Substitutions in a minibinder against a DUF2780 protein

The target was a DUF2780 domain-containing protein from Campylobacterales.

Target sequence: MRSLTLAALLLLSSNAGAFDFGSMMQNVAPVANAVAPVADEKLLSNPLIKNLTTTLGVTPTQAIGGTAAILNDTKAKMSPADFMALTKQVPQAGTLLAAAPAGMLKLGGVGSQFSFLGMDPSMVTKFSPLVLEYLQSGATPGMDKILSAAFAQ

Starting binder sequence: SAAALSGPFNMEAYMILLNARRMIRRELRRLDRAEPSPENREHKEFLENVLEYIEELIEILEMRRRREQQ

Computed backbone of the complex, before any changes:
């Protein structure tokens, strides 16, 4: 058990008294979104980023950051060779992963990373099918099955 | 990245991040004095990662502040 879920953090905050992580993050999250660079203008035109912002109503920073969080999780669930093949077939996957600040990707699991970006952790379930569809649209049929298995975990 | 360093400085954002850093540092000191437990260790580790990210954002804003003062 290496990751701390957002639910566990909220429970700790309510039990800790003076320190209120949730309240602090309400103030920090909008600022982080404003300060965190909107990455390369090419990422703003990426079809997945446009789809996420229009379909889910998230900001471009949230779309890029959330996608990077999911890609980092997916990378951990694939062999290095499979992930390398994915980035060859879908070069923007590597670019989107690299767009996230390294510090953000260390914030526990994907749900915690979404919370830090100012999104409800439940948004992971809304992002995931759109990200999967995007990756599969550029991938070979063999990679489709590998991606489906990684996203099912 | 270079794009991160070219944005405008925002004093309100800067003050919010400084306050968050102070709050996290205080909580980390409290956890250092608390009884060791797997829960406290995991909480401390998570806050250290959050702190690292907040410090990156502060550094970006400080670089923007210096650039705008030239």
């Amino acid at each position: 058990m290496r990751s701390l879920t957002l639910a566990a953090l909220l429970l700790l905050s309510s039990n800790a008294g003076a320190f209120d992580f949730g309240s602090m993050m309400q103030n920090v999250a909008p600022v982080a979104n404003a300060v965190a660079p909107v990455a390369d203008e090419k990422l703003l035109s990426n079809p997945l980023i446009k789809n996420l912002t229009t379909t889910l109503g998230v900001t471009p920073t949230q779309a890029i950051g959330g996608t990077a969080a999911i890609l980092n999780d997916t990378k951990a669930k694939m062999s290095p060779a499979d992930f390398m093949a994915l980035t060859k077939q879908v070069p923007q996957a590597g670019t989107l992963l690299a767009a996230a600040p390294a510090g953000m990707l260390k914030l526990g699991g994907v749900g915690s990373q979404f919370s830090f970006l100012g999104m409800d952790p439940s948004m992971v379930t809304k992002f995931s099918p759109l990200v999967l569809e995007y990756l599969q649209s550029g991938a070979t049929p063999g990679m489709d099955k590998i991606l489906s298995a990684a996203f099912a975990q | 990245s270079a794009a991160a360093l070219s944005g405008p400085f925002n004093m309100e954002a800067y003050m919010i991040l400084l306050n968050a850093r102070r709050m996290i540092r205080r909580e980390l000191r409290r956890l250092d004095r608390a009884e060791p437990s797997p829960e406290n260790r995991e909480h401390k580790e998570f806050l250290e990662n959050v702190l690292e990210y907040i410090e990156e954002l502060i550094e970006i804003l400080e670089m923007r502040r210096r650039r705008e003062q030239q």

All structures and outcomes below were predicted computationally, and none was tested by experiment.

1. The first mutant added p.Glu27Tyr, p.Glu39Trp, p.Glu42Leu and p.Phe46Val to the starting binder, which served as the template. Binder Glu27 had rested on target Phe19, and Phe46 on target Phe21 and Leu107; Glu42 had grazed target Met1 and Leu4, while Glu39 had no consistent partner. The mutant underperformed in silico and was dropped. It could not be placed reliably on the target. Losing the Phe46 ring may have weakened hydrophobic packing, but any of the four substitutions could have contributed.

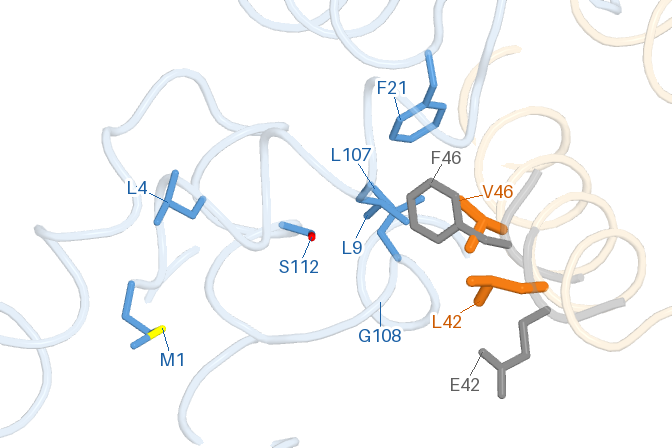
Binder substitutions p.Phe46Val and p.Glu42Leu, with old side chains in gray, new ones in orange and target residues, including Leu4, Phe21 and Leu107, in blue. Dashes in these pictures mark polar contacts in a single prediction; only those that persist from model to model count as bonds in the text.

2. This mutant combined p.Ala13Glu, p.Met23Glu, p.His43Arg and p.Val50Thr. Binder Ala13 had touched target Val31, Met23 had touched target Met24, His43 had brushed target Leu4, and Val50 had sat against target Phe21, Leu107 and Phe116. The result was a large predicted gain, and the mutant became the template. Glu13 stayed on target Val31, Glu23 met target Phe19, Arg43 reached target Leu12, and Thr50 lay against target Phe21, Met25 and Phe116. Binder Asn49 and Tyr53 lost their packing against target Lys106 and Pro101, respectively. Long charged side chains can lend their carbon stems to a nonpolar surface while their tips remain in water, which may have helped, although no single substitution could be credited.

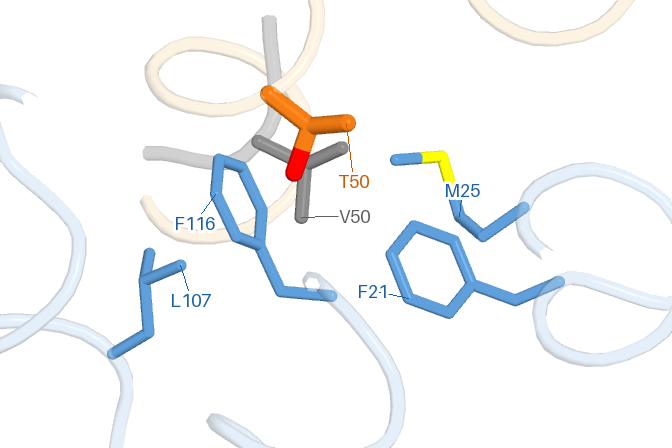
Binder p.Val50Thr beside target Phe21, Met25, Leu107 and Phe116.

3. In the binder's third helix, p.Leu57Lys replaced a leucine that lay against target Ala32 and Val35. It was predicted to destabilize the complex severely, so leucine stayed. No dependable binding arrangement emerged. The likely cause was the cost of burying a charge against two nonpolar side chains that could offer it no compensation.

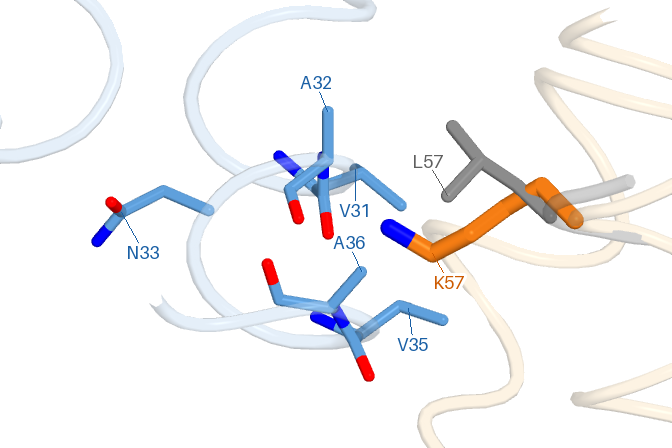
Binder p.Leu57Lys, overlaid on the template's pose, near target Ala32 and Val35.

4. The substitution p.Asn49Ile changed a third-helix residue that touched target Leu107 in the template. It was predicted to be helpful and was carried forward into a new template. Ile49 contacted target Gly103 and Lys106 as well as Leu107, and binder Ile54 gained a contact with target Val28. A branched hydrocarbon probably suited the leucine and the nonpolar stem of the lysine better than a polar amide had.

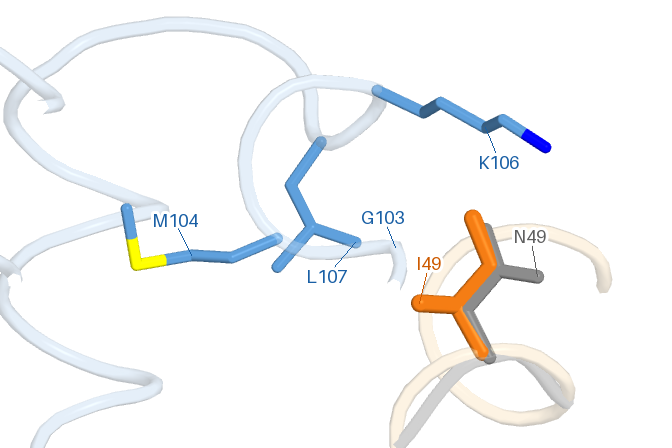
Binder p.Asn49Ile with target Gly103, Met104, Lys106 and Leu107.

5. Next came p.Leu17Phe, p.Arg43Leu, p.Phe46Val and p.Thr50Lys together. In the template, Leu17 touched target Val31 and Arg43 target Leu11; Phe46 covered target Phe21, Leu107 and Ser112, and Thr50 met target Phe21, Met25 and Phe116. The combination brought a large predicted loss and was discarded. Its position on the target was uncertain. A lysine among aromatic rings and a smaller residue at position 46 were both plausible causes, though their effects were not separated.

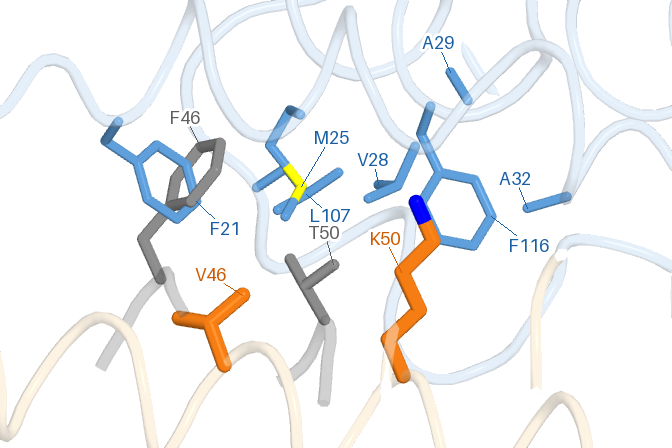
Binder p.Thr50Lys and p.Phe46Val with target Phe21, Met25, Leu107 and Phe116.

6. The binder's second helix received p.Leu17Trp, p.Ile24Met, p.Glu27Tyr and p.Arg30Val. The original residues at the first three sites had touched target Val31, Met24 and Phe19, respectively, whereas Arg30 had made no lasting contact. This mutant underperformed the template by a wide margin in silico. No trustworthy pose was obtained. The bulky rings may have crowded the helix's contact face, but that remained a guess.

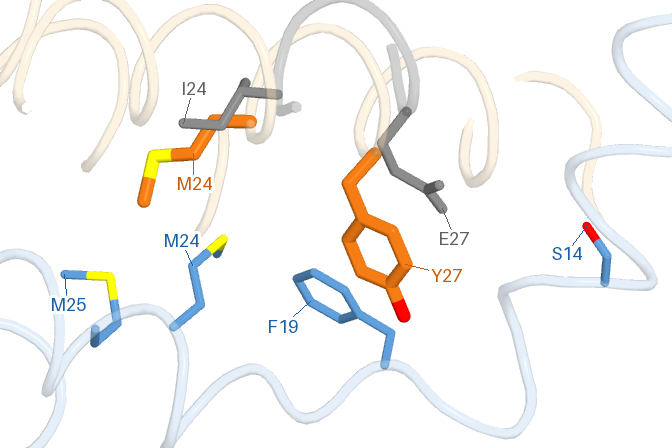
Binder p.Glu27Tyr and p.Ile24Met near target Phe19, Met24 and Met25.

7. Another mutant carried p.Glu27Val, p.Arg30Leu, p.Thr50Phe and p.Tyr53Val. Glu27 had leaned on target Phe19, Thr50 on target Phe21, Met25 and Phe116, and Tyr53 on target Ala32 and Phe116; Arg30 had no regular partner. The set was predicted to be very harmful and was not kept. Val27 still touched target Phe19, and Leu30 stayed unengaged. Phe50 added target Met24 and Leu107, while Val53 exchanged target Ala32 for Gly103. The binder moved, and its Phe46 lost target Ser112. The larger residue at 50 may have forced this movement, or the smaller one at 53 allowed it; either way, extra contacts did not mean a better fit.

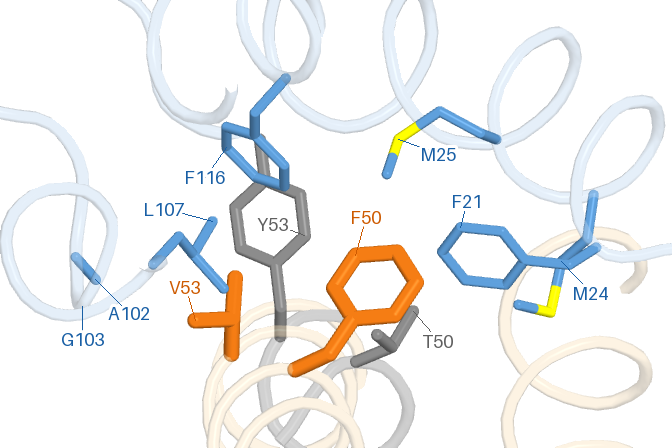
Binder p.Thr50Phe and p.Tyr53Val among target Phe21, Met24, Met25, Gly103, Leu107 and Phe116.

8. With p.Ala20Leu, a second-helix alanine facing target Met24 was enlarged. A large predicted loss followed, and alanine was retained. Leu20 reached target Val28 as well as Met24, but the binder settled differently. Its Phe46 gained target Ser115 and Phe116, while its Ile16 lost target Asn27 and its Ile24 lost target Met24. Alanine probably let the helix approach closely, whereas leucine acted as a wedge.

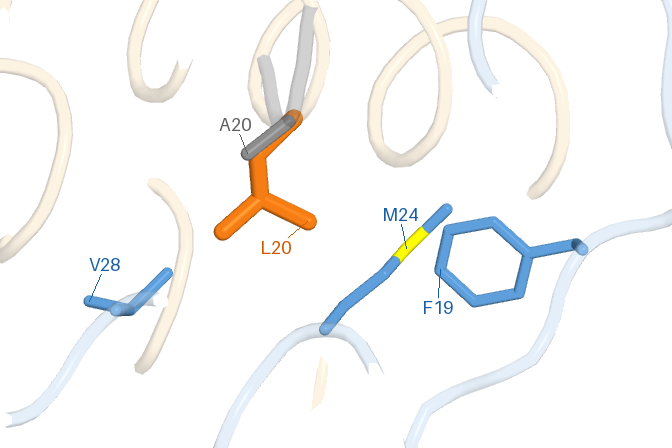
Binder p.Ala20Leu, with the template overlaid on the mutant's pose, beside target Phe19, Met24 and Val28.

9. The substitution p.Arg43Trp replaced a third-helix arginine that rested on target Leu11. It was predicted to be harmless but offered no advantage, leaving the template unchanged. Trp43 lay against target Phe19 and Phe21 instead, and binder Glu23 picked up target Met24. The new aromatic packing may simply have balanced what was given up.

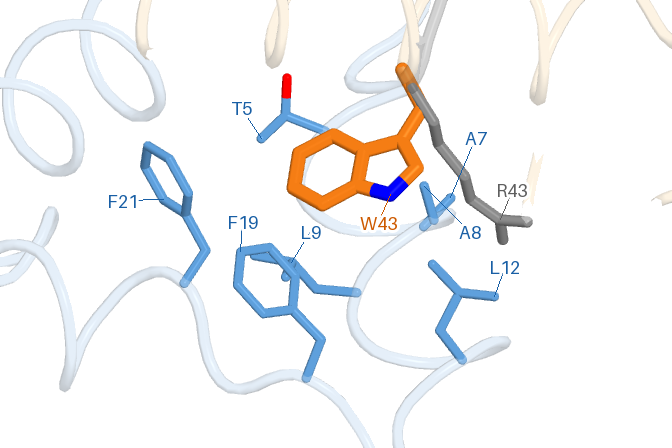
Binder p.Arg43Trp with target Leu9, Leu12, Phe19 and Phe21.

10. In the binder's first helix, p.Ala4Ile altered a residue that only skimmed target Val35 and Ala36. The mutant matched the template in silico and was not adopted. Ile4 made no persistent contact, although binder Ile24 gained one with target Phe19. Position 4 seemed too peripheral for added hydrocarbon to matter.

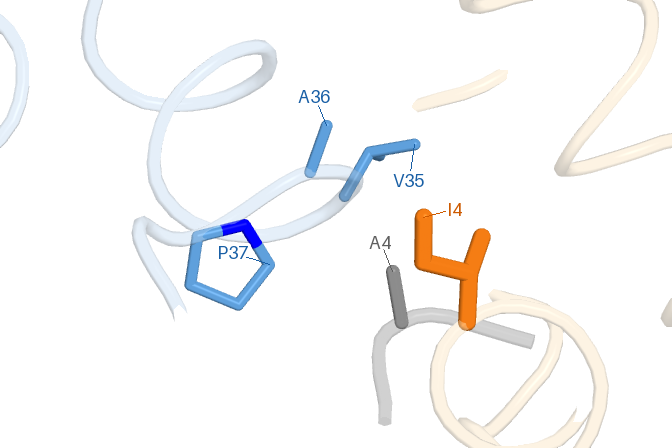
Binder p.Ala4Ile near target Val35, Ala36 and Pro37.

11. The substitution p.Glu42Arg reversed the charge of a third-helix residue in faint contact with target Leu4. There was neither a predicted gain nor a loss, and glutamate stayed. Arg42 found no stable partner, while binder Ile16 added target Val28. A side chain facing mostly solvent would explain this indifference to charge.

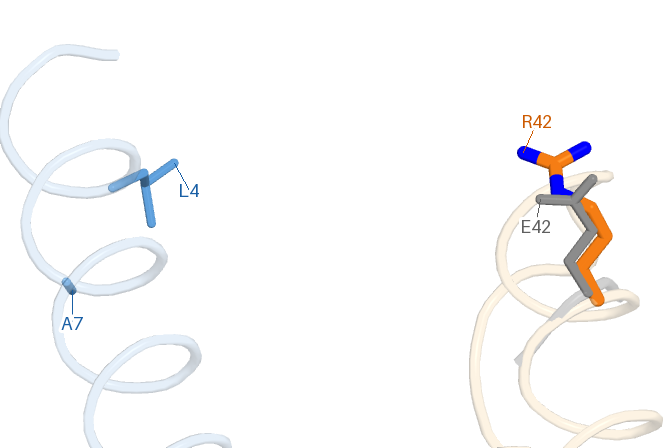
Binder p.Glu42Arg near target Leu4 and Ala7.

12. This mutant brought together p.Ile16Val, p.Glu23Tyr, p.Arg30Gly and p.Tyr53Arg. Ile16 had contacted target Asn27 and Val31, Glu23 target Phe19, and Tyr53 target Ala32 and Phe116; Arg30 had held no firm contact. The substitutions were predicted to destabilize the complex greatly and were rejected. The binding arrangement was left unresolved. Arginine may have been a poor replacement for the ring at 53, and glycine may have loosened the second helix, but neither was tested alone.

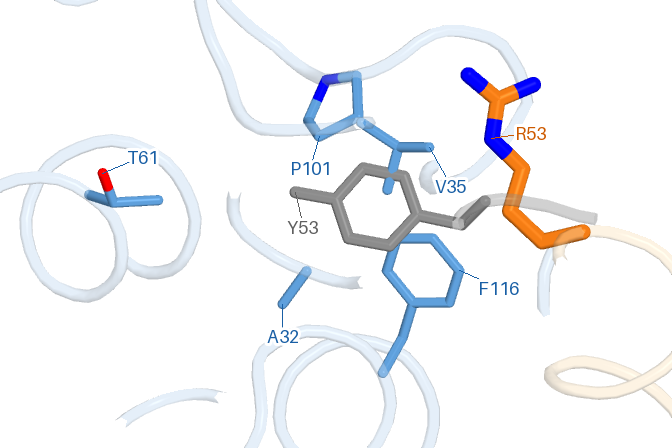
Binder p.Tyr53Arg with target Ala32, Val35, Pro101 and Phe116.

13. The binder alanine at the fringe of target Val35 and Ala36 was changed again, by p.Ala4Trp. The predicted effect was neutral, and the template stood. Like isoleucine, tryptophan formed no lasting contact, supporting the inference that this site lay outside the working interface.

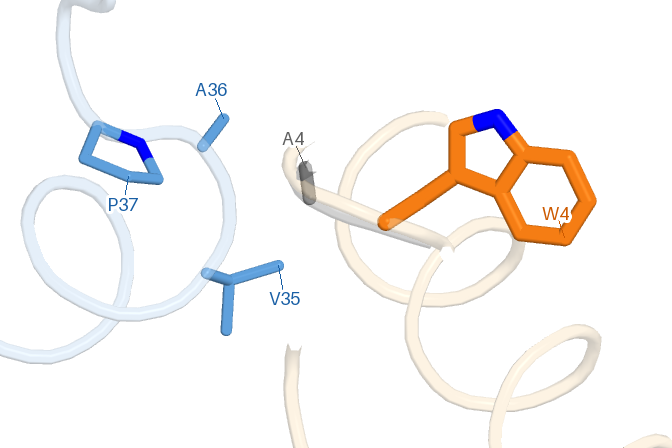
Binder p.Ala4Trp near target Val35, Ala36 and Pro37.

14. The substitutions p.Leu17Phe, p.Glu27Lys, p.Arg43Tyr and p.Leu47Ser were made together. Leu17, Glu27 and Arg43 had touched target Val31, Phe19 and Leu11, respectively, and Leu47 had bridged target Phe19 and Phe21. The mutant underperformed badly in silico and was set aside. Its contacts could not be assigned with confidence. A small polar serine would probably cover the two target rings poorly, although the other substitutions may have shared the blame.

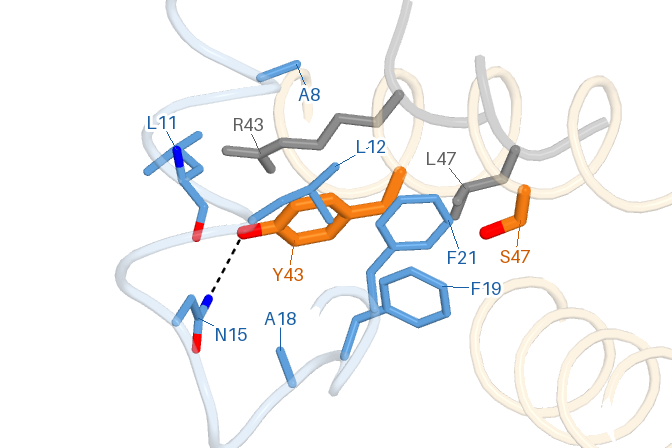
Binder p.Arg43Tyr and p.Leu47Ser with target Leu11, Leu12, Phe19 and Phe21.

15. With p.Glu42Val, the binder glutamate that brushed target Leu4 became a small nonpolar residue. This was predicted to be harmless, with no gain to carry forward. Val42 only grazed target Leu10. Since acidic, basic and nonpolar residues fared alike, position 42 probably contributed little.

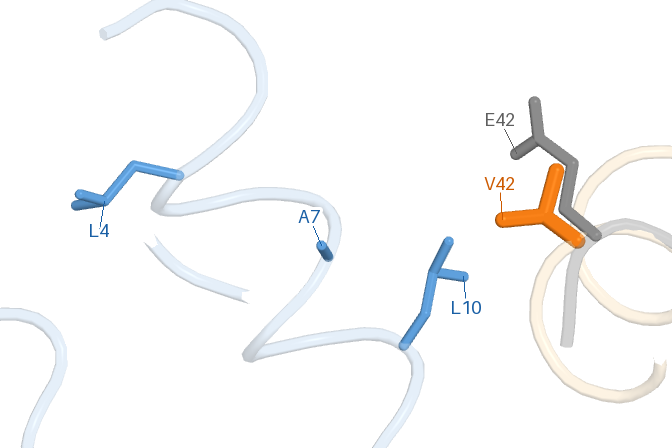
Binder p.Glu42Val near target Leu4, Ala7 and Leu10.

16. The next mutant held p.Ala20Ile, p.Glu27Arg, p.Arg30Leu and p.Arg43Phe. Ala20 had faced target Met24, Glu27 target Phe19 and Arg43 target Leu11, with Arg30 unengaged. The predicted loss was large, and the template was kept. Ile20 touched target Met24 and Val28, Arg27 remained on target Phe19, Phe43 met target Leu9, and Leu30 found no partner. Binder Ile16 lost target Asn27, as it had with leucine at 20. That parallel suggested crowding at position 20, without proving it.

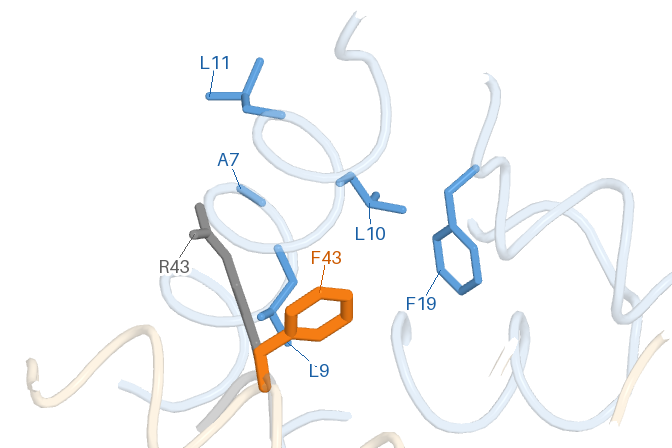
Binder p.Arg43Phe with target Leu9, Leu10, Leu11 and Phe19.

17. On its own, p.Tyr53Asp replaced the third-helix ring that spanned target Ala32 and Phe116. It was predicted to be highly harmful, so tyrosine remained. The binder no longer had a well-defined place on the target. Aspartate probably both removed aromatic packing and brought a charge into nonpolar surroundings.

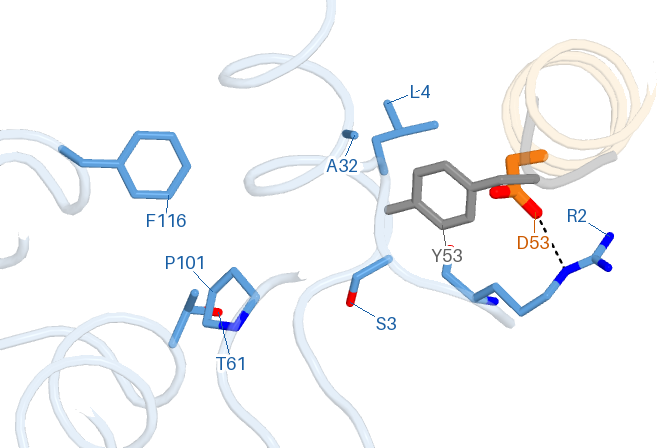
Binder p.Tyr53Asp with target Ala32, Pro101 and Phe116.

18. This mutant combined p.Glu27Arg, p.Phe46Tyr, p.Leu61Tyr and p.Arg64Lys. Glu27 had touched target Phe19, and Phe46 target Phe21, Leu107 and Ser112. Leu61 had rested on target Val35, whose backbone accepted a hydrogen bond from binder Arg64. The set was predicted to destabilize the complex strongly and was dropped. With no reliable pose, the contacts could not explain why. A buried hydroxyl at 46, extra bulk at 61 or a lost hydrogen bond at 64 were all possible.

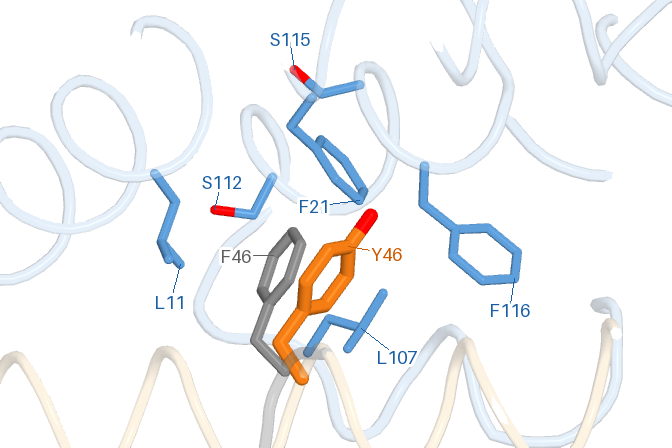
Binder p.Phe46Tyr, overlaid on the template's pose, with target Phe21, Leu107, Ser112 and Phe116.

19. The substitution p.Thr50Val restored the binder's original residue where threonine touched target Phe21, Met25 and Phe116. The mutant ran level with the template in silico, and threonine was kept. Valine touched the same residues, suggesting that their shared small, branched shape mattered more than the hydroxyl. The gain in mutant 2 therefore probably arose among its other three substitutions.

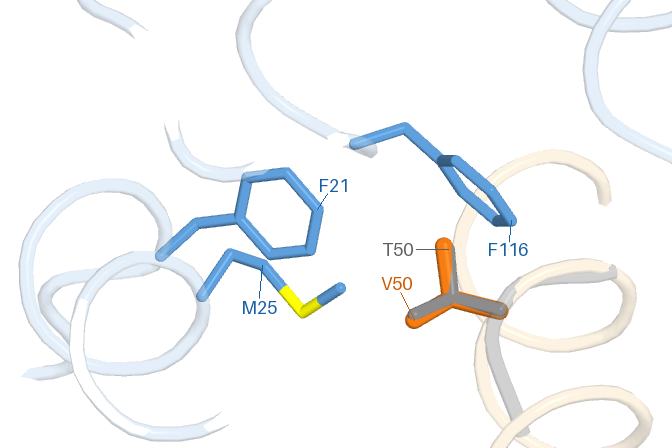
Binder p.Thr50Val beside target Phe21, Met25 and Phe116.

The best design overall was mutant 4, carrying p.Ala13Glu, p.Met23Glu, p.His43Arg, p.Asn49Ile and p.Val50Thr. It far outperformed the starting binder in silico, and its interface was predicted with confidence.

Final binder sequence: SAAALSGPFNMEEYMILLNARREIRRELRRLDRAEPSPENRERKEFLEITLEYIEELIEILEMRRRREQQ

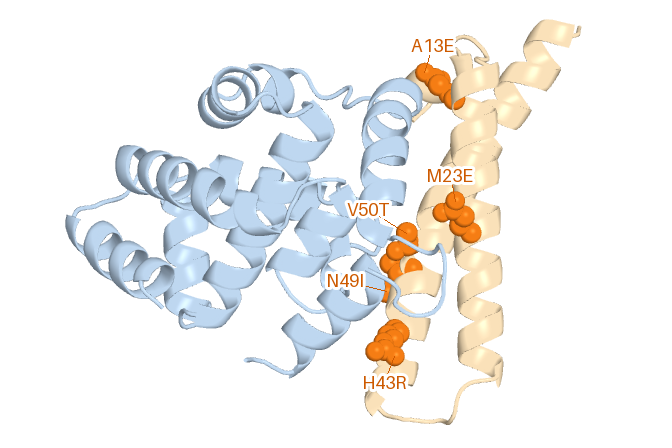
The whole final complex, with the target in pale blue, the binder in pale orange and side chains that differ from the start as orange spheres.

For this target, the predictions favored a closely fitted, mostly nonpolar face on the binder's second and third helices. Single substitutions gave the clearest guidance: a small residue at 20 against target Met24, a hydrophobic one at 49 against target Gly103, Lys106 and Leu107, tyrosine over aspartate at 53 against target Ala32 and Phe116, and leucine over lysine at 57 against target Ala32 and Val35. Position 50 accepted either threonine or valine. Less direct evidence, from combined substitutions, favored keeping binder Phe46 and Leu47 on target Phe21, Ile16 and Leu17 on target Val31, Ile24 on target Met24, Glu27 on target Phe19, and Leu61 and Arg64 at target Val35. Binder Glu13, Glu23 and Arg43 were favored only as part of a group, and tryptophan served equally well at 43.

The predictions argued against added bulk at binder position 20, against charge at 53 or 57 and, more tentatively, against large or charged residues at 50. The substitutions tried at the peripheral positions 4 and 42 offered no predicted benefit.